The starting design is a 66-residue minibinder that lays its first strand and first helix against a FecR domain-containing protein from Hydrogenophaga. All structures and binding outcomes described here are computed predictions, not measurements.

Target sequence: MRALIALSLALGLSSISSLSTAQSVLPESSRIGTFKQVEGEAWVGPAASRRTASSGDGVQVSDRLTTGKAGAATITLKDGTILTMGPDTAMDLSQFAFDSTTQEGNFLLDLLQGSVRVVTGLLGKVNPELFKVKTPTSVVGVRGTDFIVETEAAR

Starting design: DDPNYPTPIKIRIKASDESLIFMKEIKKELRKQYKDQGLESIVELYMIIENGEPIVVLKASVKKQN

The predicted pose of the binder on its target:
Amino acid sequence: MRALIALSLALGLSSISSLSTAQSVLPESSRIGTFKQVEGEAWVGPAASRRTASSGDGVQVSDRLTTGKAGAATITLKDGTILTMGPDTAMDLSQFAFDSTTQEGNFLLDLLQGSVRVVTGLLGKVNPELFKVKTPTSVVGVRGTDFIVETEAAR
Amino acid sequence: DDPNYPTPIKIRIKASDESLIFMKEIKKELRKQYKDQGLESIVELYMIIENGEPIVVLKASVKKQN
Repeated sequence: MRALIALSLALGLSSISSLSTAQSVLPESSRIGTFKQVEGEAWVGPAASRRTASSGDGVQVSDRLTTGKAGAATITLKDGTILTMGPDTAMDLSQFAFDSTTQEGNFLLDLLQGSVRVVTGLLGKVNPELFKVKTPTSVVGVRGTDFIVETEAAR
Repeated sequence: DDPNYPTPIKIRIKASDESLIFMKEIKKELRKQYKDQGLESIVELYMIIENGEPIVVLKASVKKQN
């Protein structure tokens, strides 16, 4: 009887591998923004595992966001910043930290190609020098409430 | 448009006394960044009218390196 019980337990262990897949869901605390509106095609996530983006989908730091040639997307960040991606656009949300109690933090937007309209939220209003836009070869701190940045694709 | 001078950045903002001062400072900063990288650049500031509103434009072009 002891050997039969031990054999039964060994067969049960083969299913443990399925439990590790539960860790692919990102916690709410890692989300820094939300897609509010998507027109045409848009994608979000790491380049090797990007997925289609839809209204209500979350974004996190280090996500790459892309739009198709006829695409557009609007993203709202936790500080109230609104990003509107134009067609054929790729960008990374490289840095974002925002403490709603102290209103401290930073933001770095890496625009790889295409265009983005930025309507600044609390972070850009409290300390504009902590709000930066990067393109290939360029980094600027932007002062303003509503502006558009464009860049050509890196080659 | 010039394949030898790609455009790493273009910025458009509603024209105002504040945004013109700001864009002039960005021009100086970008010229310094490109010089520090050894890049030949042309950084232009100009104004356009868009939907009846004056818009200040900064366009930076950098010589392609081979």

The binder's strand pairs with the target through backbone hydrogen bonds, from Thr7, Lys10 and Arg12 to the target's Glu152, Glu150 and Ile148. Binder Ile9 and Ile13 add nonpolar contacts. The helix covers the target from Thr137 to Arg143, using binder residues Phe22, Glu25, Leu30, Gln33, Tyr34 and Gln37. Each trial edits the working design, the best one so far, and is compared with it.

Trial 1 puts glutamine in place of Ile9, and predicted binding goes down sharply. On the binder's strand, isoleucine rests against the target's Thr135, Ser138 and Val149. Glutamine hydrogen-bonds to the target's Thr135, Thr137 and Ser138 but gives up Val149, and binder Thr7 loses its hold on the target's Glu152. The new hydrogen bonds probably cannot repay the cost of taking a polar amide out of water and losing nonpolar contact.

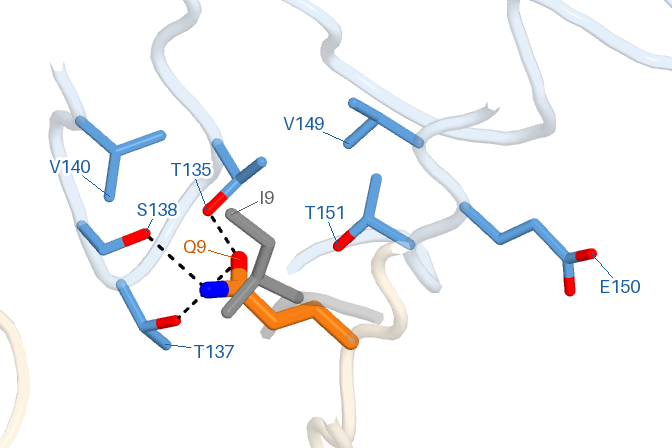
Glutamine in place of Ile9 near the target's Thr135, Ser138 and Val149, with the old side chain gray, the new one orange and target residues blue. In every panel, a dashed line is a polar contact in that particular model; the description keeps to bonds found in a majority of the models.

Trial 2 has histidine in place of Pro6 and aspartate in place of Gln37, a variant that may well bind about as tightly as the working design, going by the prediction. At the start of the strand, histidine only grazes the target's Glu152, as proline does. On the helix, aspartate loses glutamine's hydrogen bond to the backbone of the target's Thr137, so that bond looks dispensable. The working design is unchanged.

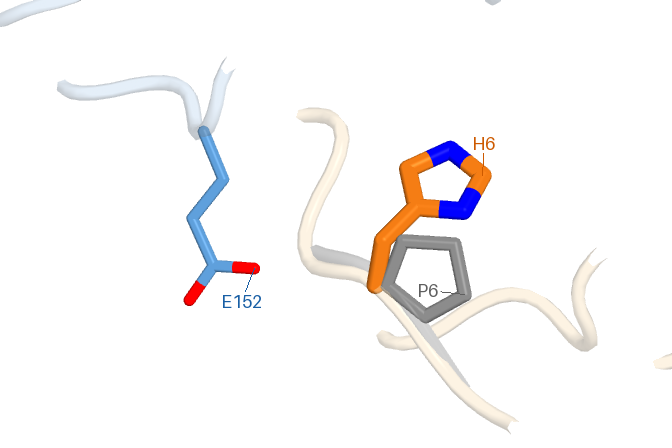
Histidine in place of Pro6, with the target's Glu152.

Trial 3 uses tyrosine in place of Phe22 and valine in place of Gln33, and the variant seems to bind far less strongly in the model. Of these helix residues, Phe22 lies over the target's Gly141, Val142 and Arg143, and Gln33 hydrogen-bonds to the backbone of the target's Val139. Valine's side chain cannot make that bond, but the variant has no reliable placement on the target, and either edit could be responsible.

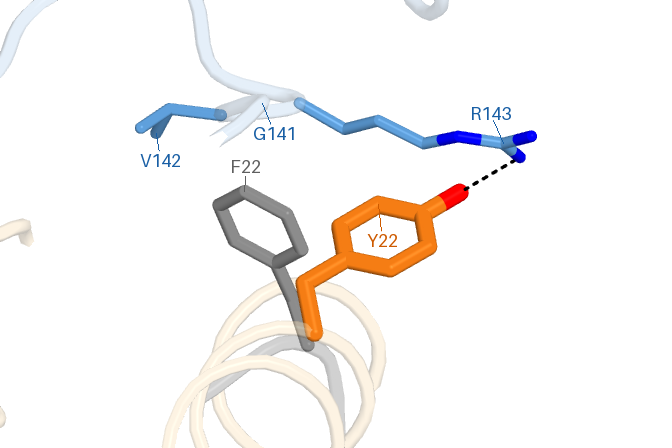
Tyrosine in place of Phe22, with the target's Gly141, Val142 and Arg143.

With valine in place of Leu30 and isoleucine in place of Gln33 in trial 4, predicted affinity decreases steeply. The pair shortens the side chain resting on the target's Val140 and removes the amide that bonds to its Val139. Both new residues also branch at the beta carbon, which helices tend to disfavor. Any of this could contribute, as the model settles on no convincing complex.

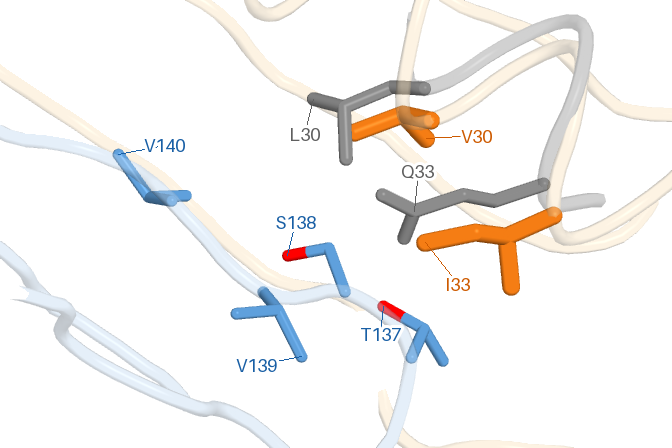
Valine in place of Leu30 and isoleucine in place of Gln33, with the target's Thr137 through Val140.

Trial 5 places alanine in place of Ile9, and binding is expected to decrease greatly. The methyl group only brushes the target's Thr135 and Ser138 and no longer reaches its Val149. Binder Ile11 gains contact with the target's Val140 while Leu30 loses it. Together with the glutamine result, this suggests that position 9 needs both bulk and a nonpolar character.

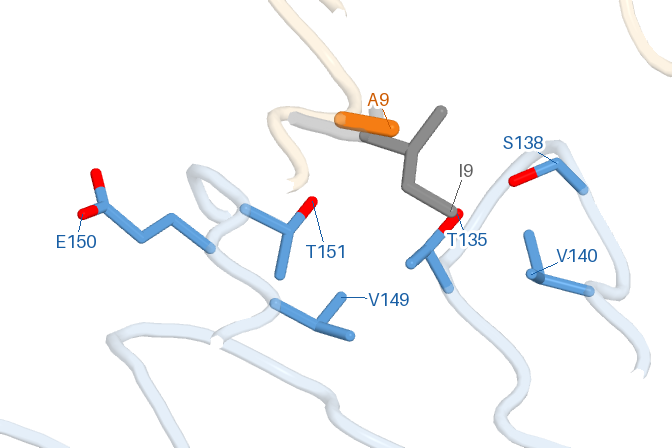
Alanine in place of Ile9, with the target's Thr135, Ser138 and Val149.

Trial 6 introduces lysine in place of Asp1, and predicted binding goes down. Aspartate, in the loop at the binder's N-terminus, hardly meets the target's Glu152, and lysine finds no lasting partner. Binder Thr7 and Pro8 each lose a backbone hydrogen bond to the target, but the contacts do not show why this edit should disturb them.

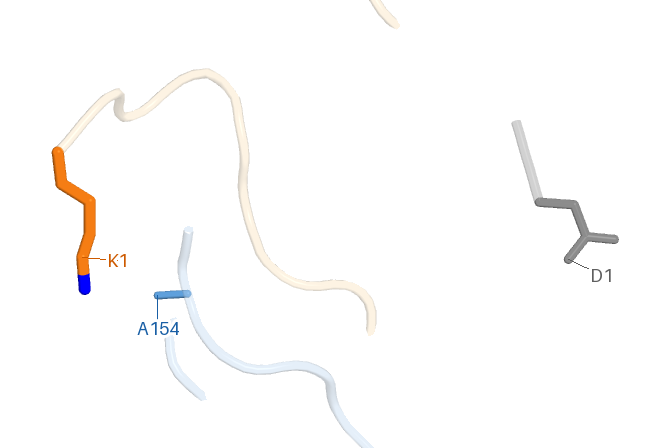
Lysine in place of Asp1, with the target's Ala154 and the old binder laid onto the new pose.

Trial 7 combines alanine in place of Thr7 with isoleucine in place of Arg12, and the prediction is that it may well bind less tightly than the working design. Alanine lacks threonine's hydrogen bonds and close contact with the target's Glu152. Isoleucine keeps the backbone pairing and contact with the target's Ile148 but loses arginine's salt bridge to Glu150. The strand is loosened in two places, and the effects cannot be separated.

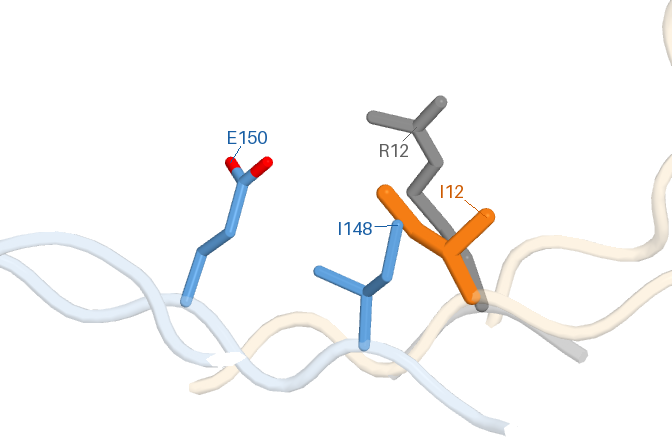
Isoleucine in place of Arg12, with the target's Ile148 and Glu150.

Trial 8 takes glutamate in place of Pro6 and isoleucine in place of Tyr34, and modelled binding seems weaker. Glutamate only skims the target's Glu152 and Arg155. On the helix, tyrosine leans on the target's Thr137 and hydrogen-bonds to its Ser138, while the shorter isoleucine does neither. That loss is a plausible cause, though a negative charge near the target's Glu152 may also count.

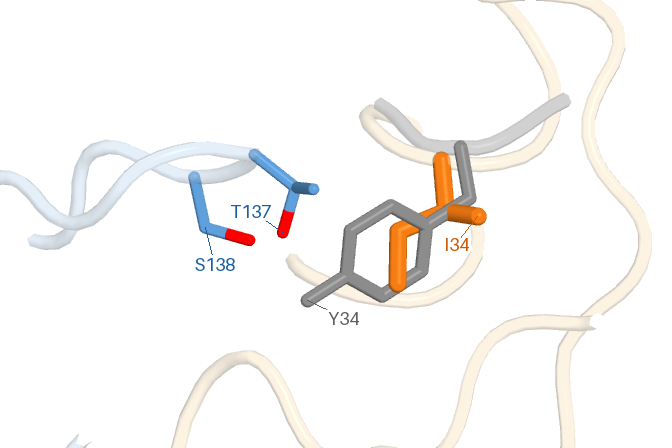
Isoleucine in place of Tyr34, with the target's Thr137 and Ser138.

In trial 9, with glutamate in place of Tyr34, predicted affinity decreases by a wide margin. Glutamate scarcely reaches the target's Ser138 and leaves its Thr137, and binder Thr7 also lets go of the target's Glu152. Since neither isoleucine nor glutamate reproduces tyrosine's contacts, the reach and flat surface of the ring probably matter here.

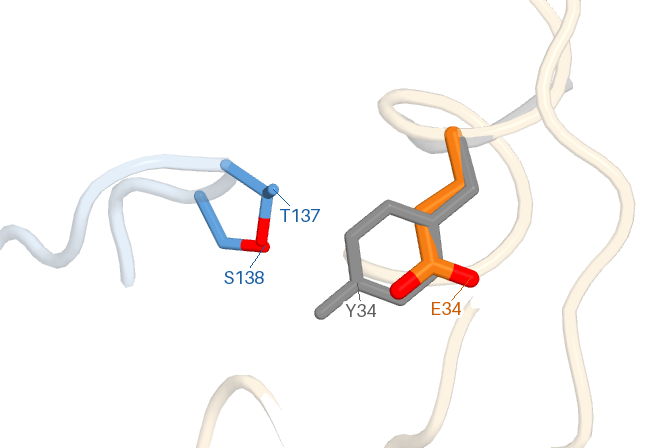
Glutamate in place of Tyr34, with the target's Thr137 and Ser138.

For trial 10, arginine in place of Phe22 and tyrosine in place of Leu30, binding is expected to fall far below that of the working design. No dependable pose emerges. Arginine would bring a positive charge near the target's Arg143, and tyrosine might crowd the spot where leucine meets the target's Val140, but both explanations are conjecture.

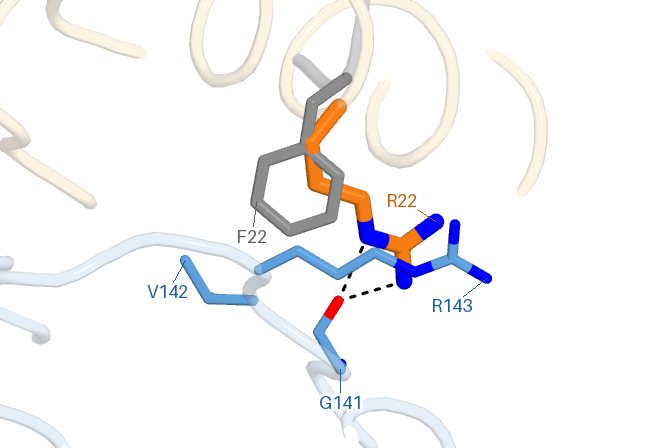
Arginine in place of Phe22, with the target's Gly141, Val142 and Arg143.

Trial 11 sets valine in place of Pro8, and predicted binding goes up. The backbone hydrogen bonds from this position to the target's Thr135 and Thr151 remain, and binder Tyr34 now also rests on the target's Ser138. With so little change in contacts, the likely reason is conformational, since valine suits an extended strand much better than proline does. This variant becomes the working design.

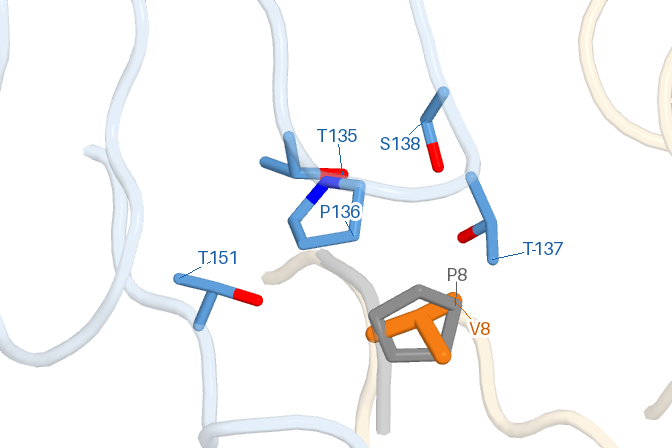
Valine in place of Pro8, with the target's Thr135, Thr137 and Thr151.

Trial 12 pairs leucine in place of Glu25 with isoleucine in place of Gln33, which by the prediction may well bind far less tightly. Glu25 forms a salt bridge with the target's Arg143, and Gln33 bonds to the backbone of its Val139. Neither hydrocarbon side chain can do the same, so the helix probably loses anchorage at both points. The model cannot place the variant with confidence.

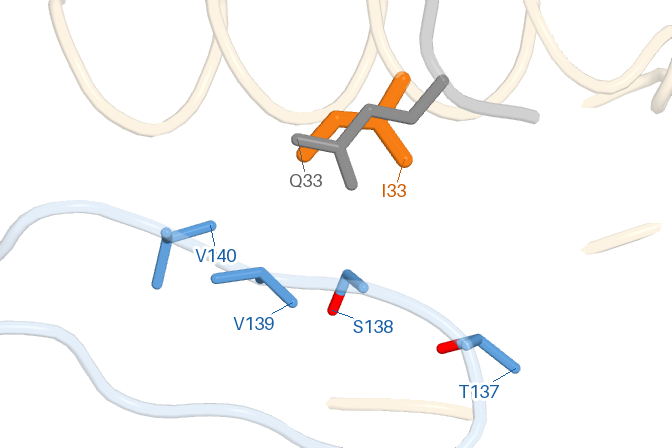
Isoleucine in place of Gln33, with the target's Thr137 through Val140.

Trial 13 brings leucine in place of Ile9 and asparagine in place of Phe22, and the variant seems to bind more strongly in the model. Leucine stays large and nonpolar, though it touches the target's Thr135, Ser138 and Val149 only lightly. Asparagine keeps contact with the target's Val142 and Arg143 and adds hydrogen bonds to the backbone of Gly141 and Arg143, an apparently good match between a small amide and a loop's backbone. Binder Glu18 gains a salt bridge to the target's Arg143 and Ile26 settles on its Val142, while Tyr34 loses its bond to Ser138. Neither edit can take sole credit, and both are carried forward.

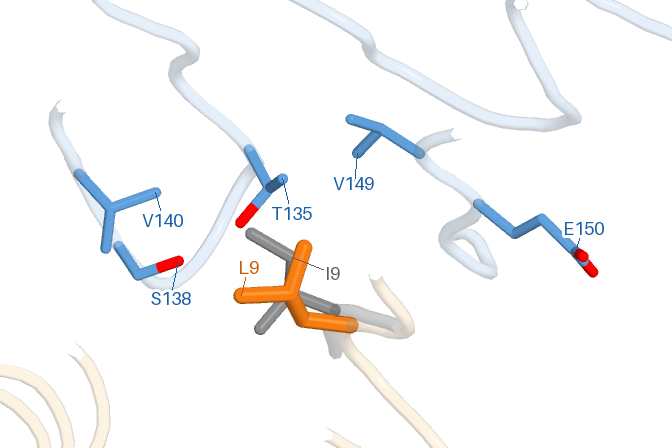
Leucine in place of Ile9, with the target's Thr135, Ser138 and Val149.

With arginine in place of Pro6 and phenylalanine in place of Arg12 in trial 14, predicted affinity increases. Where proline hardly touches, arginine lies along the target's Glu152 and Arg155 and forms a salt bridge with Glu152, despite the like charge of Arg155. Phenylalanine keeps the backbone pairing and covers the target's Ile148 and Glu150, so the old salt bridge at position 12 is evidently not essential. Binder Val8 and Ile11 also gain contact with the target's Thr137 and Val142, respectively. The gain belongs to the pair, and both edits join the working design.

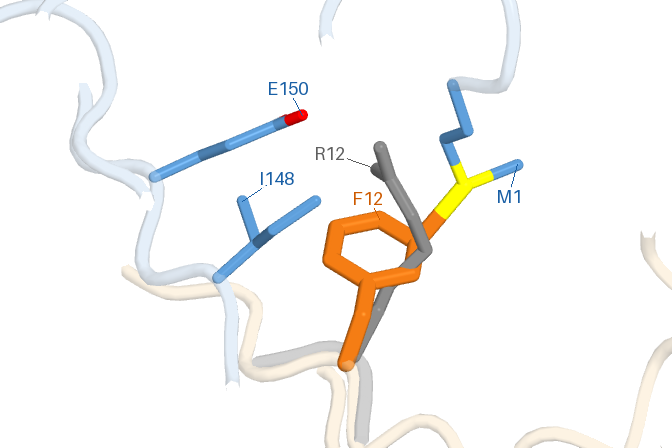
Phenylalanine in place of Arg12, with the target's Ile148 and Glu150 and the old binder laid onto the new pose.

Trial 15 tests tyrosine in place of Thr7 and phenylalanine in place of Gln33, and binding is expected to decrease. Threonine by now only brushes the target's Glu152, whereas tyrosine rests on both Thr151 and Glu152. Phenylalanine, however, loses the hydrogen bond to the target's Val139, and binder Leu30 and Gln37 lose their contacts with the target's Val140 and Thr137. The losses along the helix appear to outweigh the added contact on the strand.

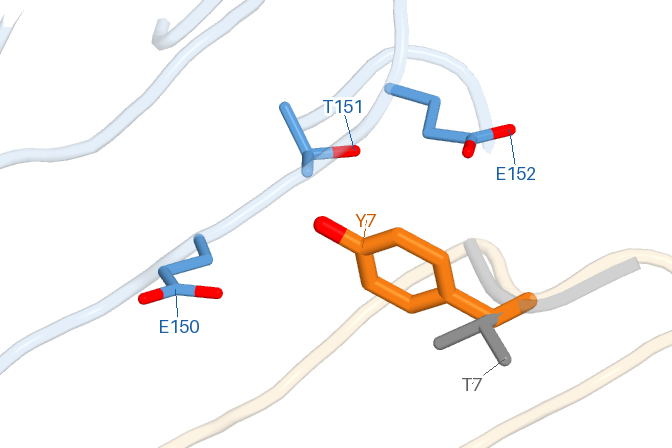
Tyrosine in place of Thr7, with the target's Glu150, Thr151 and Glu152.

Trial 16 puts valine in place of Glu25 and glutamine in place of Leu30, and predicted binding goes down heavily. The edits remove the charge facing the target's Arg143 and set a polar group against its nonpolar Val140. Either mismatch could be the cause, and there is no trustworthy pose to decide between them.

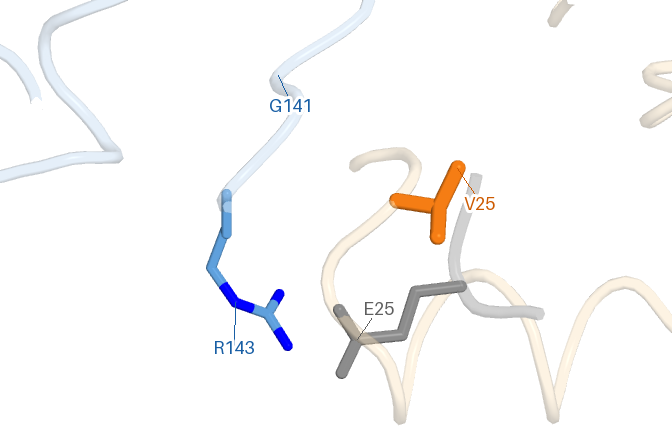
Valine in place of Glu25, with the target's Gly141 and Arg143 and the variant laid onto the earlier design's pose.

Trial 17 has alanine in place of Glu18 and leucine in place of Ile26, and the model suggests it may well bind about as tightly as the working design. Glu18 at this stage only grazes the target's Arg143, so alanine gives up little. Leucine keeps isoleucine's contact with the target's Val140 but not with Val142. Binder Asn22 loses its hydrogen bonds to the target's backbone, while Asp17 gains contact with the target's Gly144 and bonds to its Thr145, perhaps in compensation. The edits are not kept.

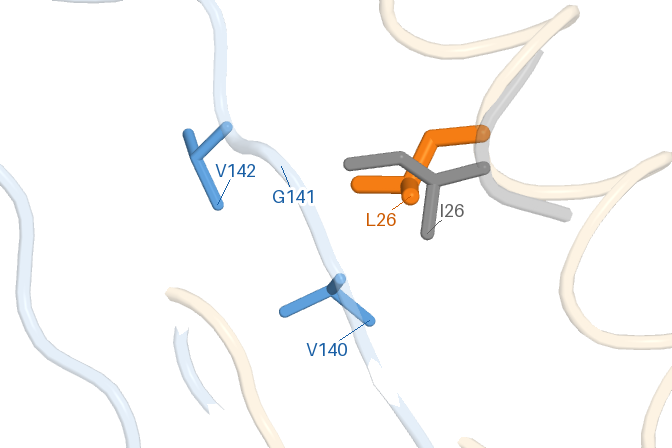
Leucine in place of Ile26, with the target's Val140, Gly141 and Val142.

Trial 18 uses tyrosine in place of both Glu18 and Glu25, and modelled binding seems much weaker. Tyr18 has no stable contact with the target, and Tyr25 trades the salt bridge with the target's Arg143 for a faint touch on Val139. The binder shifts, and its Asn22 loses the bonds to the target's Gly141 and Arg143. Because Glu18 is lost at no apparent cost in trial 17, position 25 is the likelier cause.

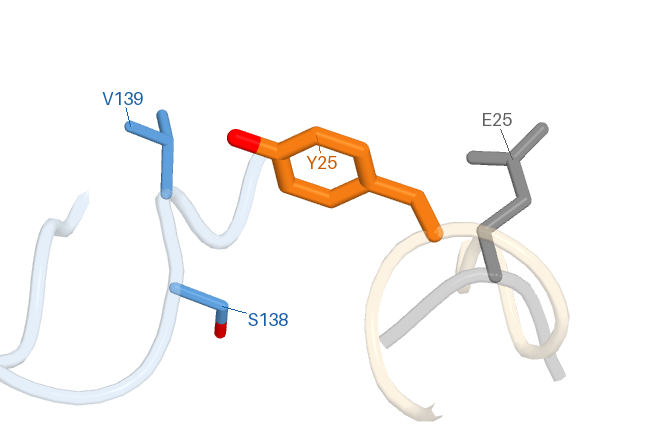
Tyrosine in place of Glu25, with the target's Ser138 and Val139 and the old binder laid onto the new pose.

With alanine in place of Lys10 and glutamate in place of Tyr34 in trial 19, predicted affinity decreases drastically. Lys10 pairs with the target's Glu150 through its backbone, which alanine could in principle also do, and Tyr34 rests on the target's Thr137. The resulting pose is too uncertain to read. Glutamate at position 34 is damaging alone in trial 9, so it may be enough to explain this result.

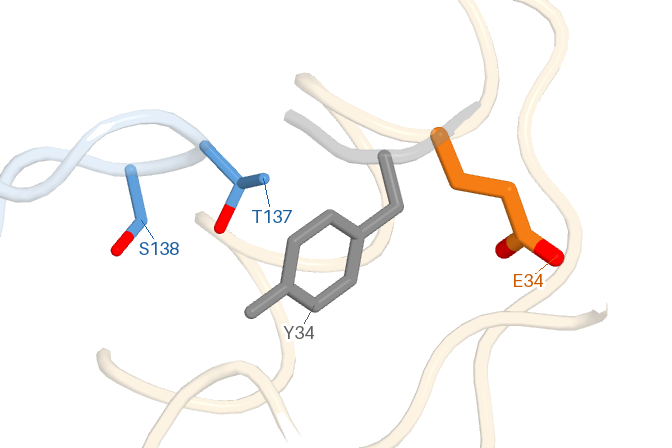
Glutamate in place of Tyr34, with the target's Thr137 and Ser138 and the variant laid onto the earlier design's pose.

The best design overall is the one from trial 14, carrying Arg6, Val8, Leu9, Phe12 and Asn22. It is predicted to bind far better than the starting design, and its interface is modelled with confidence.

Final design: DDPNYRTVLKIFIKASDESLINMKEIKKELRKQYKDQGLESIVELYMIIENGEPIVVLKASVKKQN

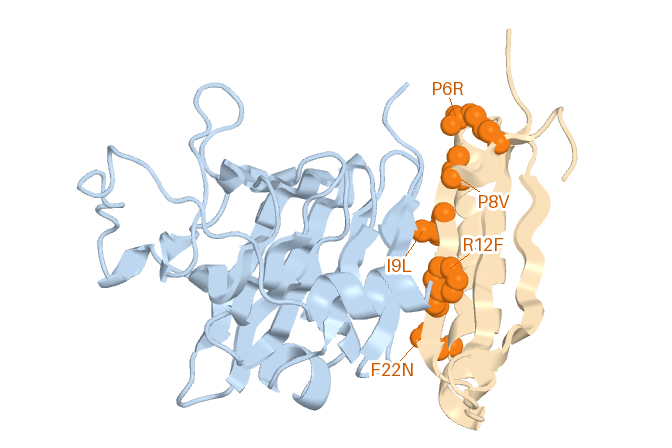
The whole final complex, with the target pale blue, the binder pale orange and the side chains that differ from the start as orange spheres.

Against this target, the predictions favor a binder strand that pairs its backbone with the target's Ile148 and Glu150, with valine rather than proline at binder position 8. They favor a large aliphatic residue at 9, where glutamine and alanine each fare badly, and the final design keeps isoleucines at 11 and 13 against the target's Val142 and Phe147. Arginine at 6, facing the target's Glu152, and phenylalanine at 12, over its Ile148, are favored as a pair.

On the binder's helix, the predictions favor a small amide at 22 for the target's loop backbone (tested only alongside Leu9), an acid at 25 for its Arg143, aliphatic residues at 26 and 30 for its Val140, glutamine at 33 for its Val139 backbone, and tyrosine at 34 for its Thr137. Positions 18 and 37 look more tolerant. Every variant that replaces Glu25, Leu30 or Gln33 is predicted to bind less well, though each also carries a second edit. The predictions therefore argue against stripping the helix of these polar anchors, disturbing Leu30, or putting glutamate in place of Tyr34.